Researcher: The target is the DNA-binding transcriptional regulator RamA from Pantoea coffeiphila: MDFQQETVDDILPWIDEHIGLPLHIQDVAARSGYSKWYFQRLFRQRMNQTLGSYIRERRLYYASQDLALTELTVLDIALRYGFESQQSFTRLFTRYFKAPPARWRRTQR

The starting nanobody, numbered sequentially along its chain, is: QVQLVESGGGLAKPGGSLRLSCVATGTIGIILVMGWYRQAPGKDRELVAEILSNGRTNYADSVKGRFTISRDDAKNAVYLQMSDLKSEDTAVYYCNIFERPDPSNPFNLAIYWGQGTRVTVSS

Predicted starting complex, target first:
């Protein structure tokens, strides 16, 4: 594994640890020591998806697990995983899961 | 759609070992995460271990060093090797997958759960 692949792999746990914070692409790239543009190219090469798409899917993954497994409100879950509002979370979740979070939650119970 | 079939549960003595298996069948897209959760009587279901498509693993603190998750993408299978079993490991273990059902549509995500396999650790 070359140094560039190691750098991408080393950042993945850091992304998970910071998934609930404002996690902008420039912040992730700054962690890598590469420019924003170059790091995103490395990430796409290593992960076969964009950095933004990866972060979005990780947030949706964690949110879907909390919806299924906890009694946290939709607002609490949205804020826990770095969405700016319940509205933005609901729109994105519905786009991906084809149902609003509260309705989707009920199908998991 | 997707069906998950768990196997390998059963009765074990403290200090013993079990290997759980889960196979996904049906129309399967890109599996992003495979994992094992467990639910003890009267408790919430909790993450035990997960493994991402890139091989990265995450474990609950309570099982680190004792359990090992692995996946076989050719069989769409995930395994949990459980060693040094303790009475507090007694639970129903559930297989879980997180997938992109249509590889050409990134805005399509789905979660599937297995029916569960019981693990009992007692003297």
């Amino acid at each position: 594994m070359d140094f560039q692949q190691e750098t991408v792999d080393d950042i993945l746990p850091w992304i998970d640890e910071h998934i609930g914070l404002p996690l902008h692409i420039q912040d992730v790239a700054a962690r890598s020591g590469y420019s924003k543009w170059y790091f995103q190219r490395l990430f796409r090469q290593r992960m076969n998806q964009t950095l933004g798409s990866y972060i979005r899917e990780r947030r949706l993954y964690y949110a879907s697990q909390d919806l299924a497994l906890t009694e946290l409100t939709v607002l609490d879950i949205a804020l826990r995983y770095g969405f700016e509002s319940q509205q933005s979370f609901t729109r994105l979740f519905t786009r991906y899961f084809k149902a609003p979070p509260a309705r989707w939650r009920r199908t998991q119970r | 759609q997707v069906q998950l079939v768990e196997s390998g549960g059963g009765l074990a003595k403290p200090g013993g070992s079990l290997r759980l298996s889960c196979v996904a069948t049906g129309t399967i897209g890109i599996i992003l995460v495979m994992g094992w959760y467990r639910q003890a009587p009267g408790k919430d279901r909790e993450l035990v271990a997960e493994i991402l498509s890139n091989g990265r693993t995450n474990y609950a603190d309570s099982v680190k060093g004792r359990f090992t998750i692995s996946r076989d993408d050719a069989k769409n299978a995930v395994y949990l090797q459980m060693s040094d079993l303790k009475s507090e490991d007694t639970a129903v273990y559930y297989c879980n997958i997180f997938e992109r059902p249509d590889p050409s549509n990134p805005f399509n995500l789905a979660i599937y759960w297995g029916q569960g396999t019981r693990v009992t650790v007692s003297s």

Modeller: Every structure and binding outcome here comes from computation, and nothing has been measured.

Researcher: What happens with tyrosine in place of Phe107, in the binder's CDR3?

Modeller: Phe107 rests against the target's Arg95 and Tyr96, with a backbone hydrogen bond to its Lys98. Computed binding stays about level. Tyrosine keeps those contacts, and its hydroxyl finds no evident partner. The starting design remains the baseline.

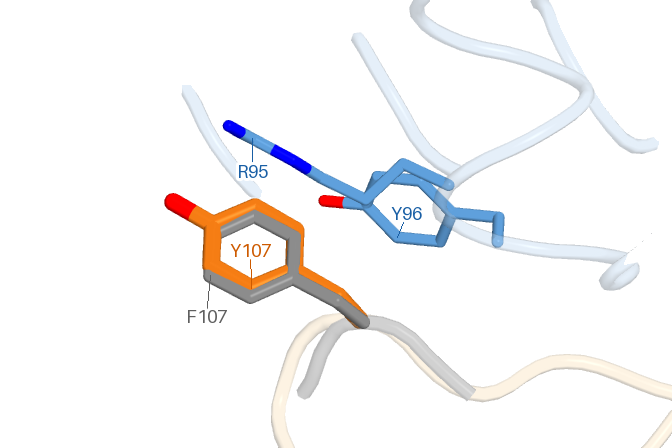
Tyrosine in place of Phe107 beside the target's Arg95 and Tyr96, with the old side chain gray, the new one orange and target residues blue. These views use one predicted model apiece and draw its polar contacts as dashes; only those that persist from model to model count as bonds in the text.

Researcher: And asparagine in place of Phe98, with leucine in place of Phe107?

Modeller: Phe98, also in CDR3, lies against the target's Tyr61 and Phe97, while Phe107 covers its Arg95 and Tyr96. This mutant is predicted to bind far worse, with no reliable placement on the target. Removing both rings probably costs too much aromatic packing, though their shares can't be separated.

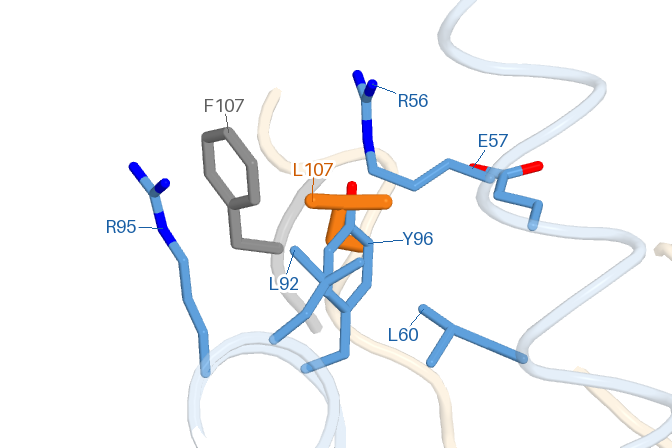
Leucine in place of Phe107, overlaid on the baseline pose near the target's Arg95 and Tyr96.

Researcher: What about serine in place of Asn108 and phenylalanine in place of Leu109?

Modeller: Both are in CDR3. Asn108 only grazes the target's Tyr96 and Lys98. Leu109 sits against its Leu60, Tyr96 and Phe97, and forms a backbone-to-backbone hydrogen bond with Tyr96. The modelled interaction gets stronger, and this becomes the baseline.

Phe109 keeps leucine's contacts and also reaches the target's Glu57, while Ser108 just brushes Tyr96. The binder's Ile111 now meets the target's Phe97, though the binder's Tyr37 loses its hydrogen bond to the target's Tyr61. A larger ring may fill this hydrophobic patch more fully, but the mutations arrive together, so neither can claim the gain.

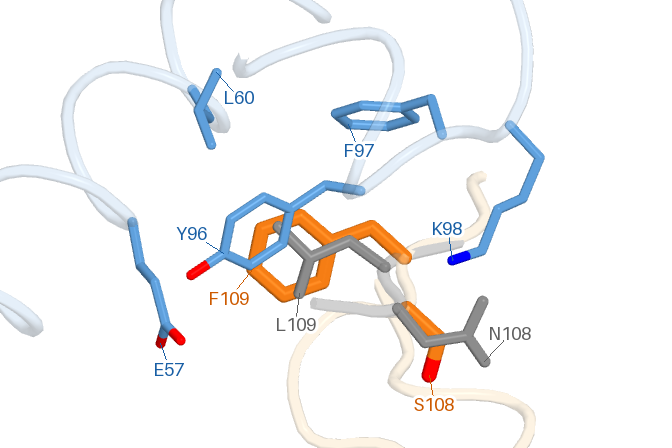
Serine in place of Asn108 and phenylalanine in place of Leu109, with the target's Glu57, Leu60, Tyr96, Phe97 and Lys98.

Researcher: Suppose we put asparagine in place of Ser108 and isoleucine in place of Phe109?

Modeller: Ser108 hardly meets the target's Tyr96, whereas Phe109 spans its Glu57, Leu60, Tyr96 and Phe97. Computed binding goes down sharply, leaving no trustworthy pose. The starting design accommodates Asn108, so suspicion falls on isoleucine. It branches close to the backbone and may fit poorly where leucine and phenylalanine can sit.

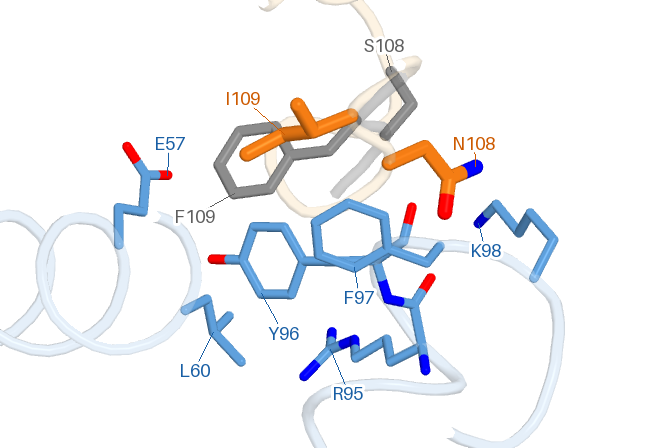
Asparagine in place of Ser108 and isoleucine in place of Phe109, overlaid on the baseline pose near the target's Leu60, Tyr96 and Phe97.

Researcher: How about lysine in place of Leu52, along with isoleucine in place of Phe109?

Modeller: Leu52, in CDR2, only skims the target's Tyr54 and Arg58 in this baseline, and Phe109 covers the hydrophobic patch. The pair is predicted to impair binding severely, and the complex becomes uncertain. Isoleucine is again a suspect, but lysine could also be repelled by the target's Arg58.

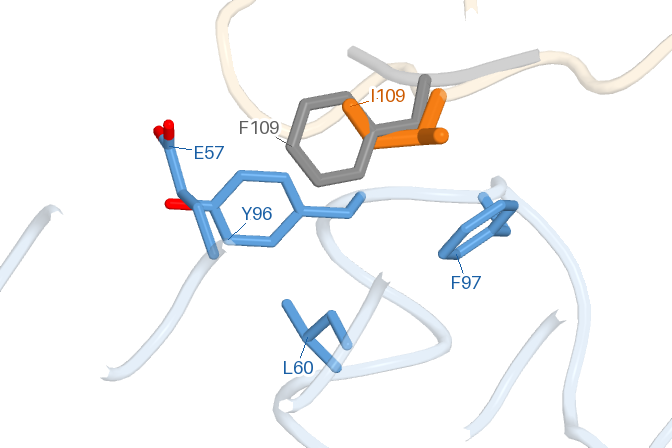
Isoleucine in place of Phe109, overlaid on the baseline pose with the target's Glu57, Leu60, Tyr96 and Phe97.

Researcher: And threonine in place of Leu52, alone?

Modeller: Leu52 has just that light contact with the target's Tyr54 and Arg58. The modelled interaction is essentially unchanged. Threonine grazes Arg58, and the binder's Leu32 picks up contact with the target's Glu57. So marginal a position probably has little packing to lose. The baseline keeps leucine.

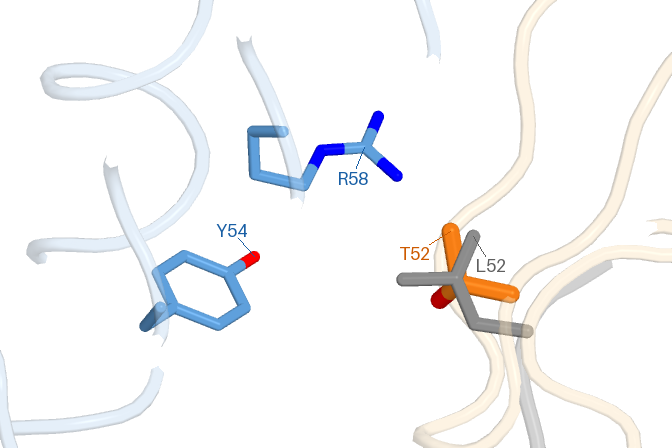
Threonine in place of Leu52, near the target's Tyr54 and Arg58.

Researcher: What does leucine in place of Glu50 do, combined with glycine in place of Phe107?

Modeller: Glu50, in CDR2, forms a salt bridge with the target's Arg58, and both touches and hydrogen-bonds to its Tyr61. Phe107 leans on the target's Arg95 and Tyr96. The mutant is predicted to bind much worse and has no dependable pose. Leucine can't make glutamate's polar bonds, while glycine removes the ring and may loosen the loop. Either could be responsible.

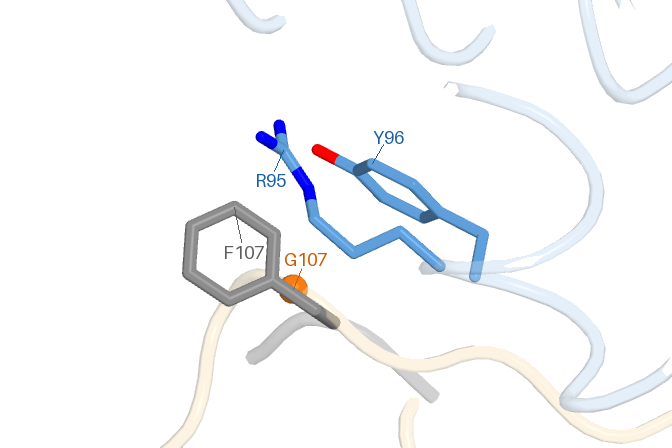
Glycine in place of Phe107, beside the target's Arg95 and Tyr96.

Researcher: What about glutamate in place of Phe109?

Modeller: That ring contacts the target's Glu57, Leu60, Tyr96 and Phe97. Computed binding drops steeply from this mutation alone, and no convincing complex remains. A negative charge probably suits neither the hydrophobic patch nor the neighbouring Glu57.

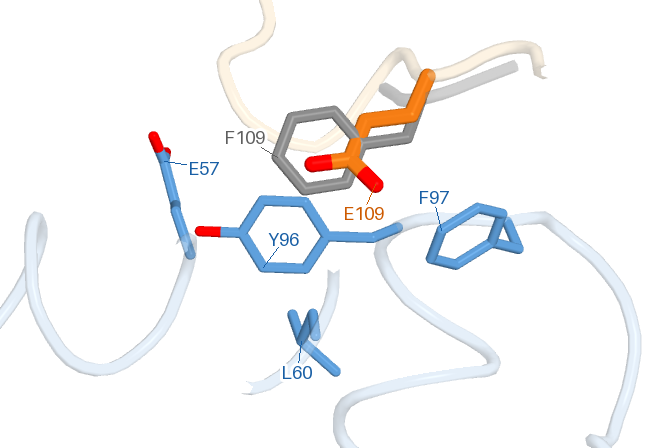
Glutamate in place of Phe109, overlaid on the baseline pose with the target's Glu57, Leu60, Tyr96 and Phe97.

Researcher: How does tyrosine in place of Phe107 fare on the current baseline?

Modeller: Phe107 still rests on the target's Arg95 and Tyr96, with the backbone bond to its Lys98. Here the mutation is predicted to improve binding, and it joins the baseline. Tyrosine makes the same contacts, so they don't explain the gain. Since it made little difference in the starting design, its effect may depend on the neighbouring Ser108 and Phe109.

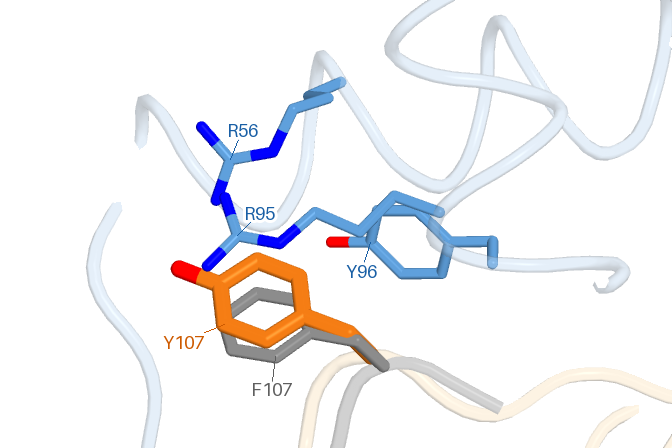
Tyrosine in place of Phe107, with the target's Arg56, Arg95 and Tyr96.

Researcher: And lysine in place of Arg56, with glycine in place of Phe98?

Modeller: The binder's Arg56, in CDR2, lies along the target's Leu12 and Pro13 and forms a salt bridge with its Asp16, though close to the like charge of its Arg58. Phe98 meets the target's Tyr61 and Phe97. The modelled interaction gets far weaker, with no reliable pose. Lysine preserves the charge, so losing the ring seems the likelier cause, though it isn't isolated.

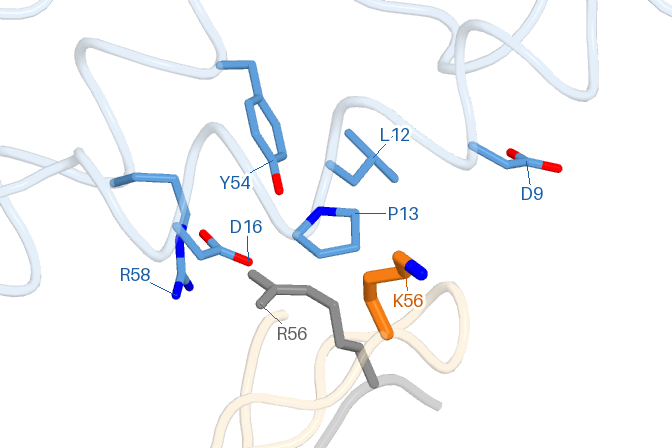
Lysine in place of the binder's Arg56, near the target's Leu12, Pro13, Asp16 and Arg58.

Researcher: What happens with tyrosine in place of Phe109?

Modeller: Phe109 lies against the target's Leu60, Tyr96 and Phe97 and reaches its Glu57. This mutant is predicted to bind worse, so phenylalanine stays. Tyrosine retains those contacts and the backbone bond, and even adds a hydrogen bond to Glu57. That bond may not repay the cost of stripping water from the polar groups.

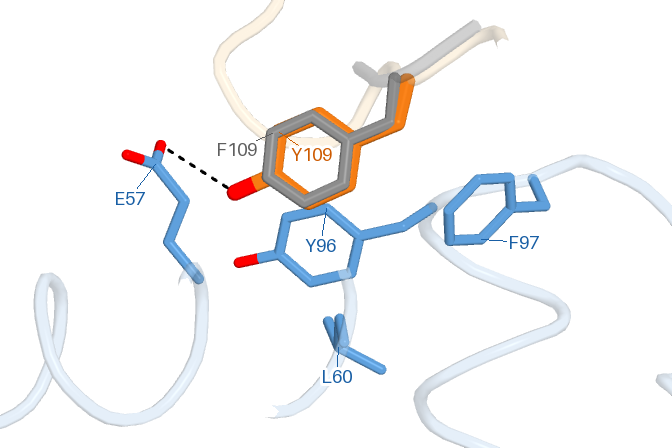
Tyrosine in place of Phe109, with the target's Glu57, Leu60, Tyr96 and Phe97.

Researcher: And valine in place of Pro106?

Modeller: This CDR3 proline only brushes the target's Glu57 and Tyr96. Computed binding hardly moves, and the baseline stands. Valine makes equally faint contact, which suggests that the interface depends little on this side chain or on proline's rigidity.

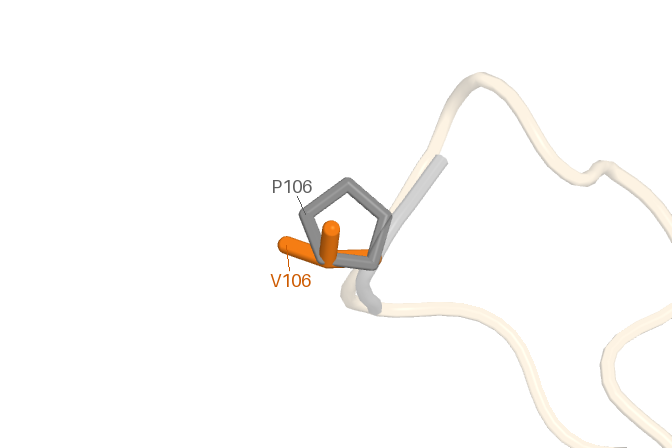
Valine in place of Pro106, with no target residue close enough to be drawn.

Researcher: What about leucine in place of Phe109, restoring the starting residue?

Modeller: The ring touches the target's Glu57 as well as its Leu60, Tyr96 and Phe97. The modelled interaction gets weaker, so the baseline keeps Phe109. Leucine holds the backbone bond and the hydrophobic contacts but no longer reaches Glu57. This isolates an advantage for phenylalanine, probably from its broader nonpolar surface.

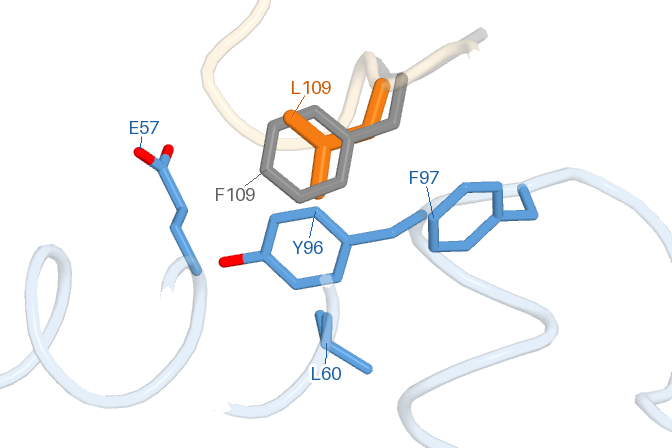
Leucine in place of Phe109, with the target's Glu57, Leu60, Tyr96 and Phe97.

Researcher: How about phenylalanine in place of the binder's Arg56?

Modeller: That arginine touches the target's Leu12 and Pro13, pairs with its Asp16 and sits near its Arg58. The mutant is predicted to bind about as well, and the baseline keeps arginine. The ring still covers Leu12 and Pro13, and the binder's Leu52 settles against the target's Arg58. The salt bridge and the repulsion both disappear, and perhaps those changes cancel.

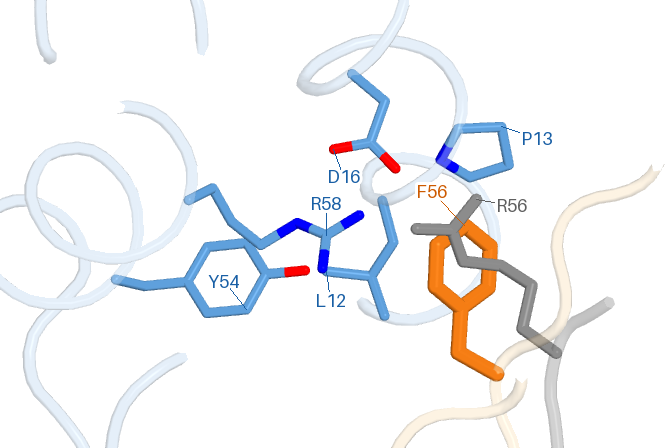
Phenylalanine in place of the binder's Arg56, with the target's Leu12, Pro13, Asp16 and Arg58.

Researcher: And leucine in place of Glu50, with tryptophan in place of Tyr107?

Modeller: In this baseline, Glu50 touches and hydrogen-bonds to the target's Tyr61. Tyr107 rests on its Arg95 and Tyr96, with the backbone bond to its Lys98. Computed binding goes down heavily, and the placement becomes uncertain. Both mutants carrying Leu50 end this way, which suggests glutamate's polar contact matters, but tryptophan could also be too bulky.

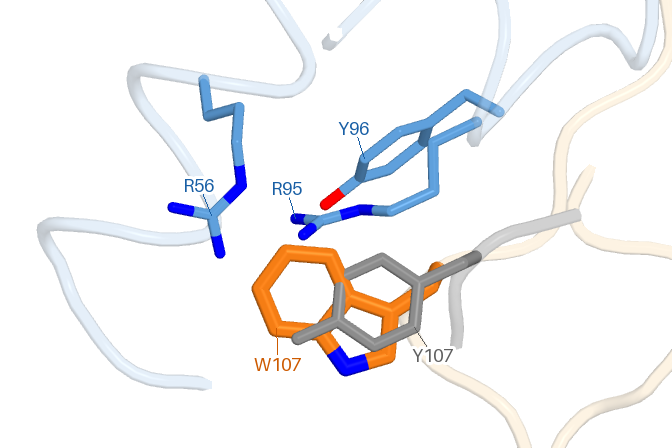
Tryptophan in place of Tyr107, beside the target's Arg56, Arg95 and Tyr96.

Researcher: What does leucine in place of Ile111 do?

Modeller: Ile111, in CDR3, lies against the target's Phe97 and Trp104. The mutation is predicted to improve binding and is carried forward. Leucine keeps Trp104 and trades Phe97 for the target's Gln65. The binder's Glu50 stops packing against the target's Tyr61 but keeps its hydrogen bond. Branching farther from the backbone may fit this spot better, though the contacts alone don't settle it.

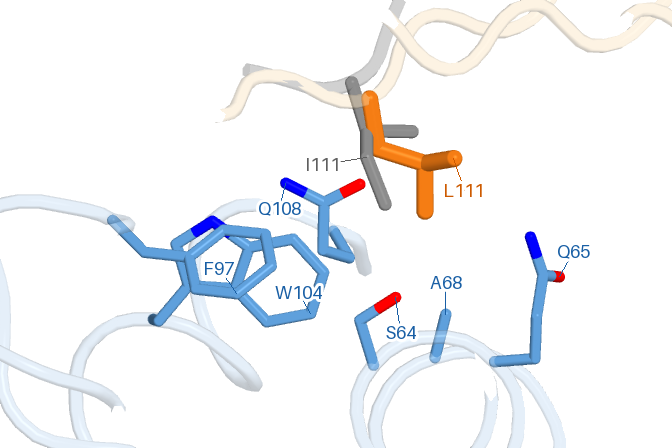
Leucine in place of Ile111, with the target's Gln65, Phe97 and Trp104.

Researcher: Which design comes out best overall?

Modeller: The one carrying Tyr107, Ser108, Phe109 and Leu111, all in CDR3. It is predicted to bind far better than the starting design, with a confidently modelled interface. Its sequence is: QVQLVESGGGLAKPGGSLRLSCVATGTIGIILVMGWYRQAPGKDRELVAEILSNGRTNYADSVKGRFTISRDDAKNAVYLQMSDLKSEDTAVYYCNIFERPDPSNPYSFALYWGQGTRVTVSS

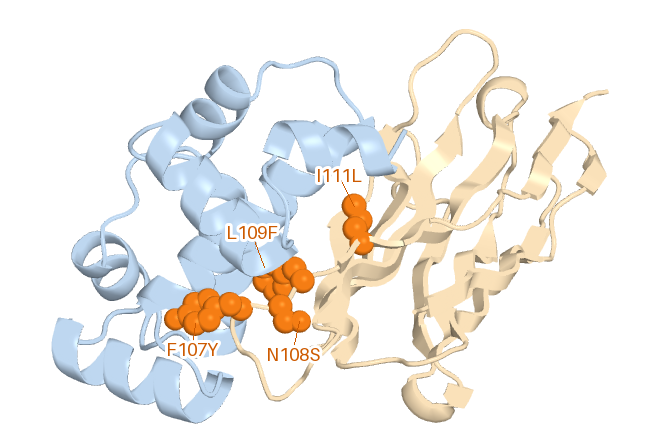
The whole final complex, with the target pale blue, the binder pale orange and the side chains that differ from the start as orange spheres.

Researcher: So what does this target want from a binder?

Modeller: The predictions favor hydrophobic CDR3 side chains against the target's helices. The clearest preference is phenylalanine at binder position 109, covering the target's Leu60, Tyr96 and Phe97 while the backbone bonds to Tyr96. They also favor tyrosine at 107 in this loop, against the target's Arg95 and Tyr96, and leucine at 111, against its Gln65 and Trp104. The binder's Phe98 looks worth keeping, although it changes only in paired mutants.

Around that core, the modelled complex retains hydrogen bonds from the binder's Glu50 to the target's Tyr61 and from the binder's Tyr37 and Asn96 to the target's Gln65. The binder's Arg100 pairs with the target's Glu57, and its framework residues Tyr37, Arg45 and Trp113 gather around the target's Leu69. Binder positions 52, 56 and 106 tolerate threonine, phenylalanine and valine respectively, without predicted gain.

The predictions argue against glutamate at 109 most firmly, and also against tyrosine or leucine there. With less certainty, since the evidence comes from pairs, they disfavor isoleucine at 109, leucine at 50, and losing the aromatic ring at 98 or 107.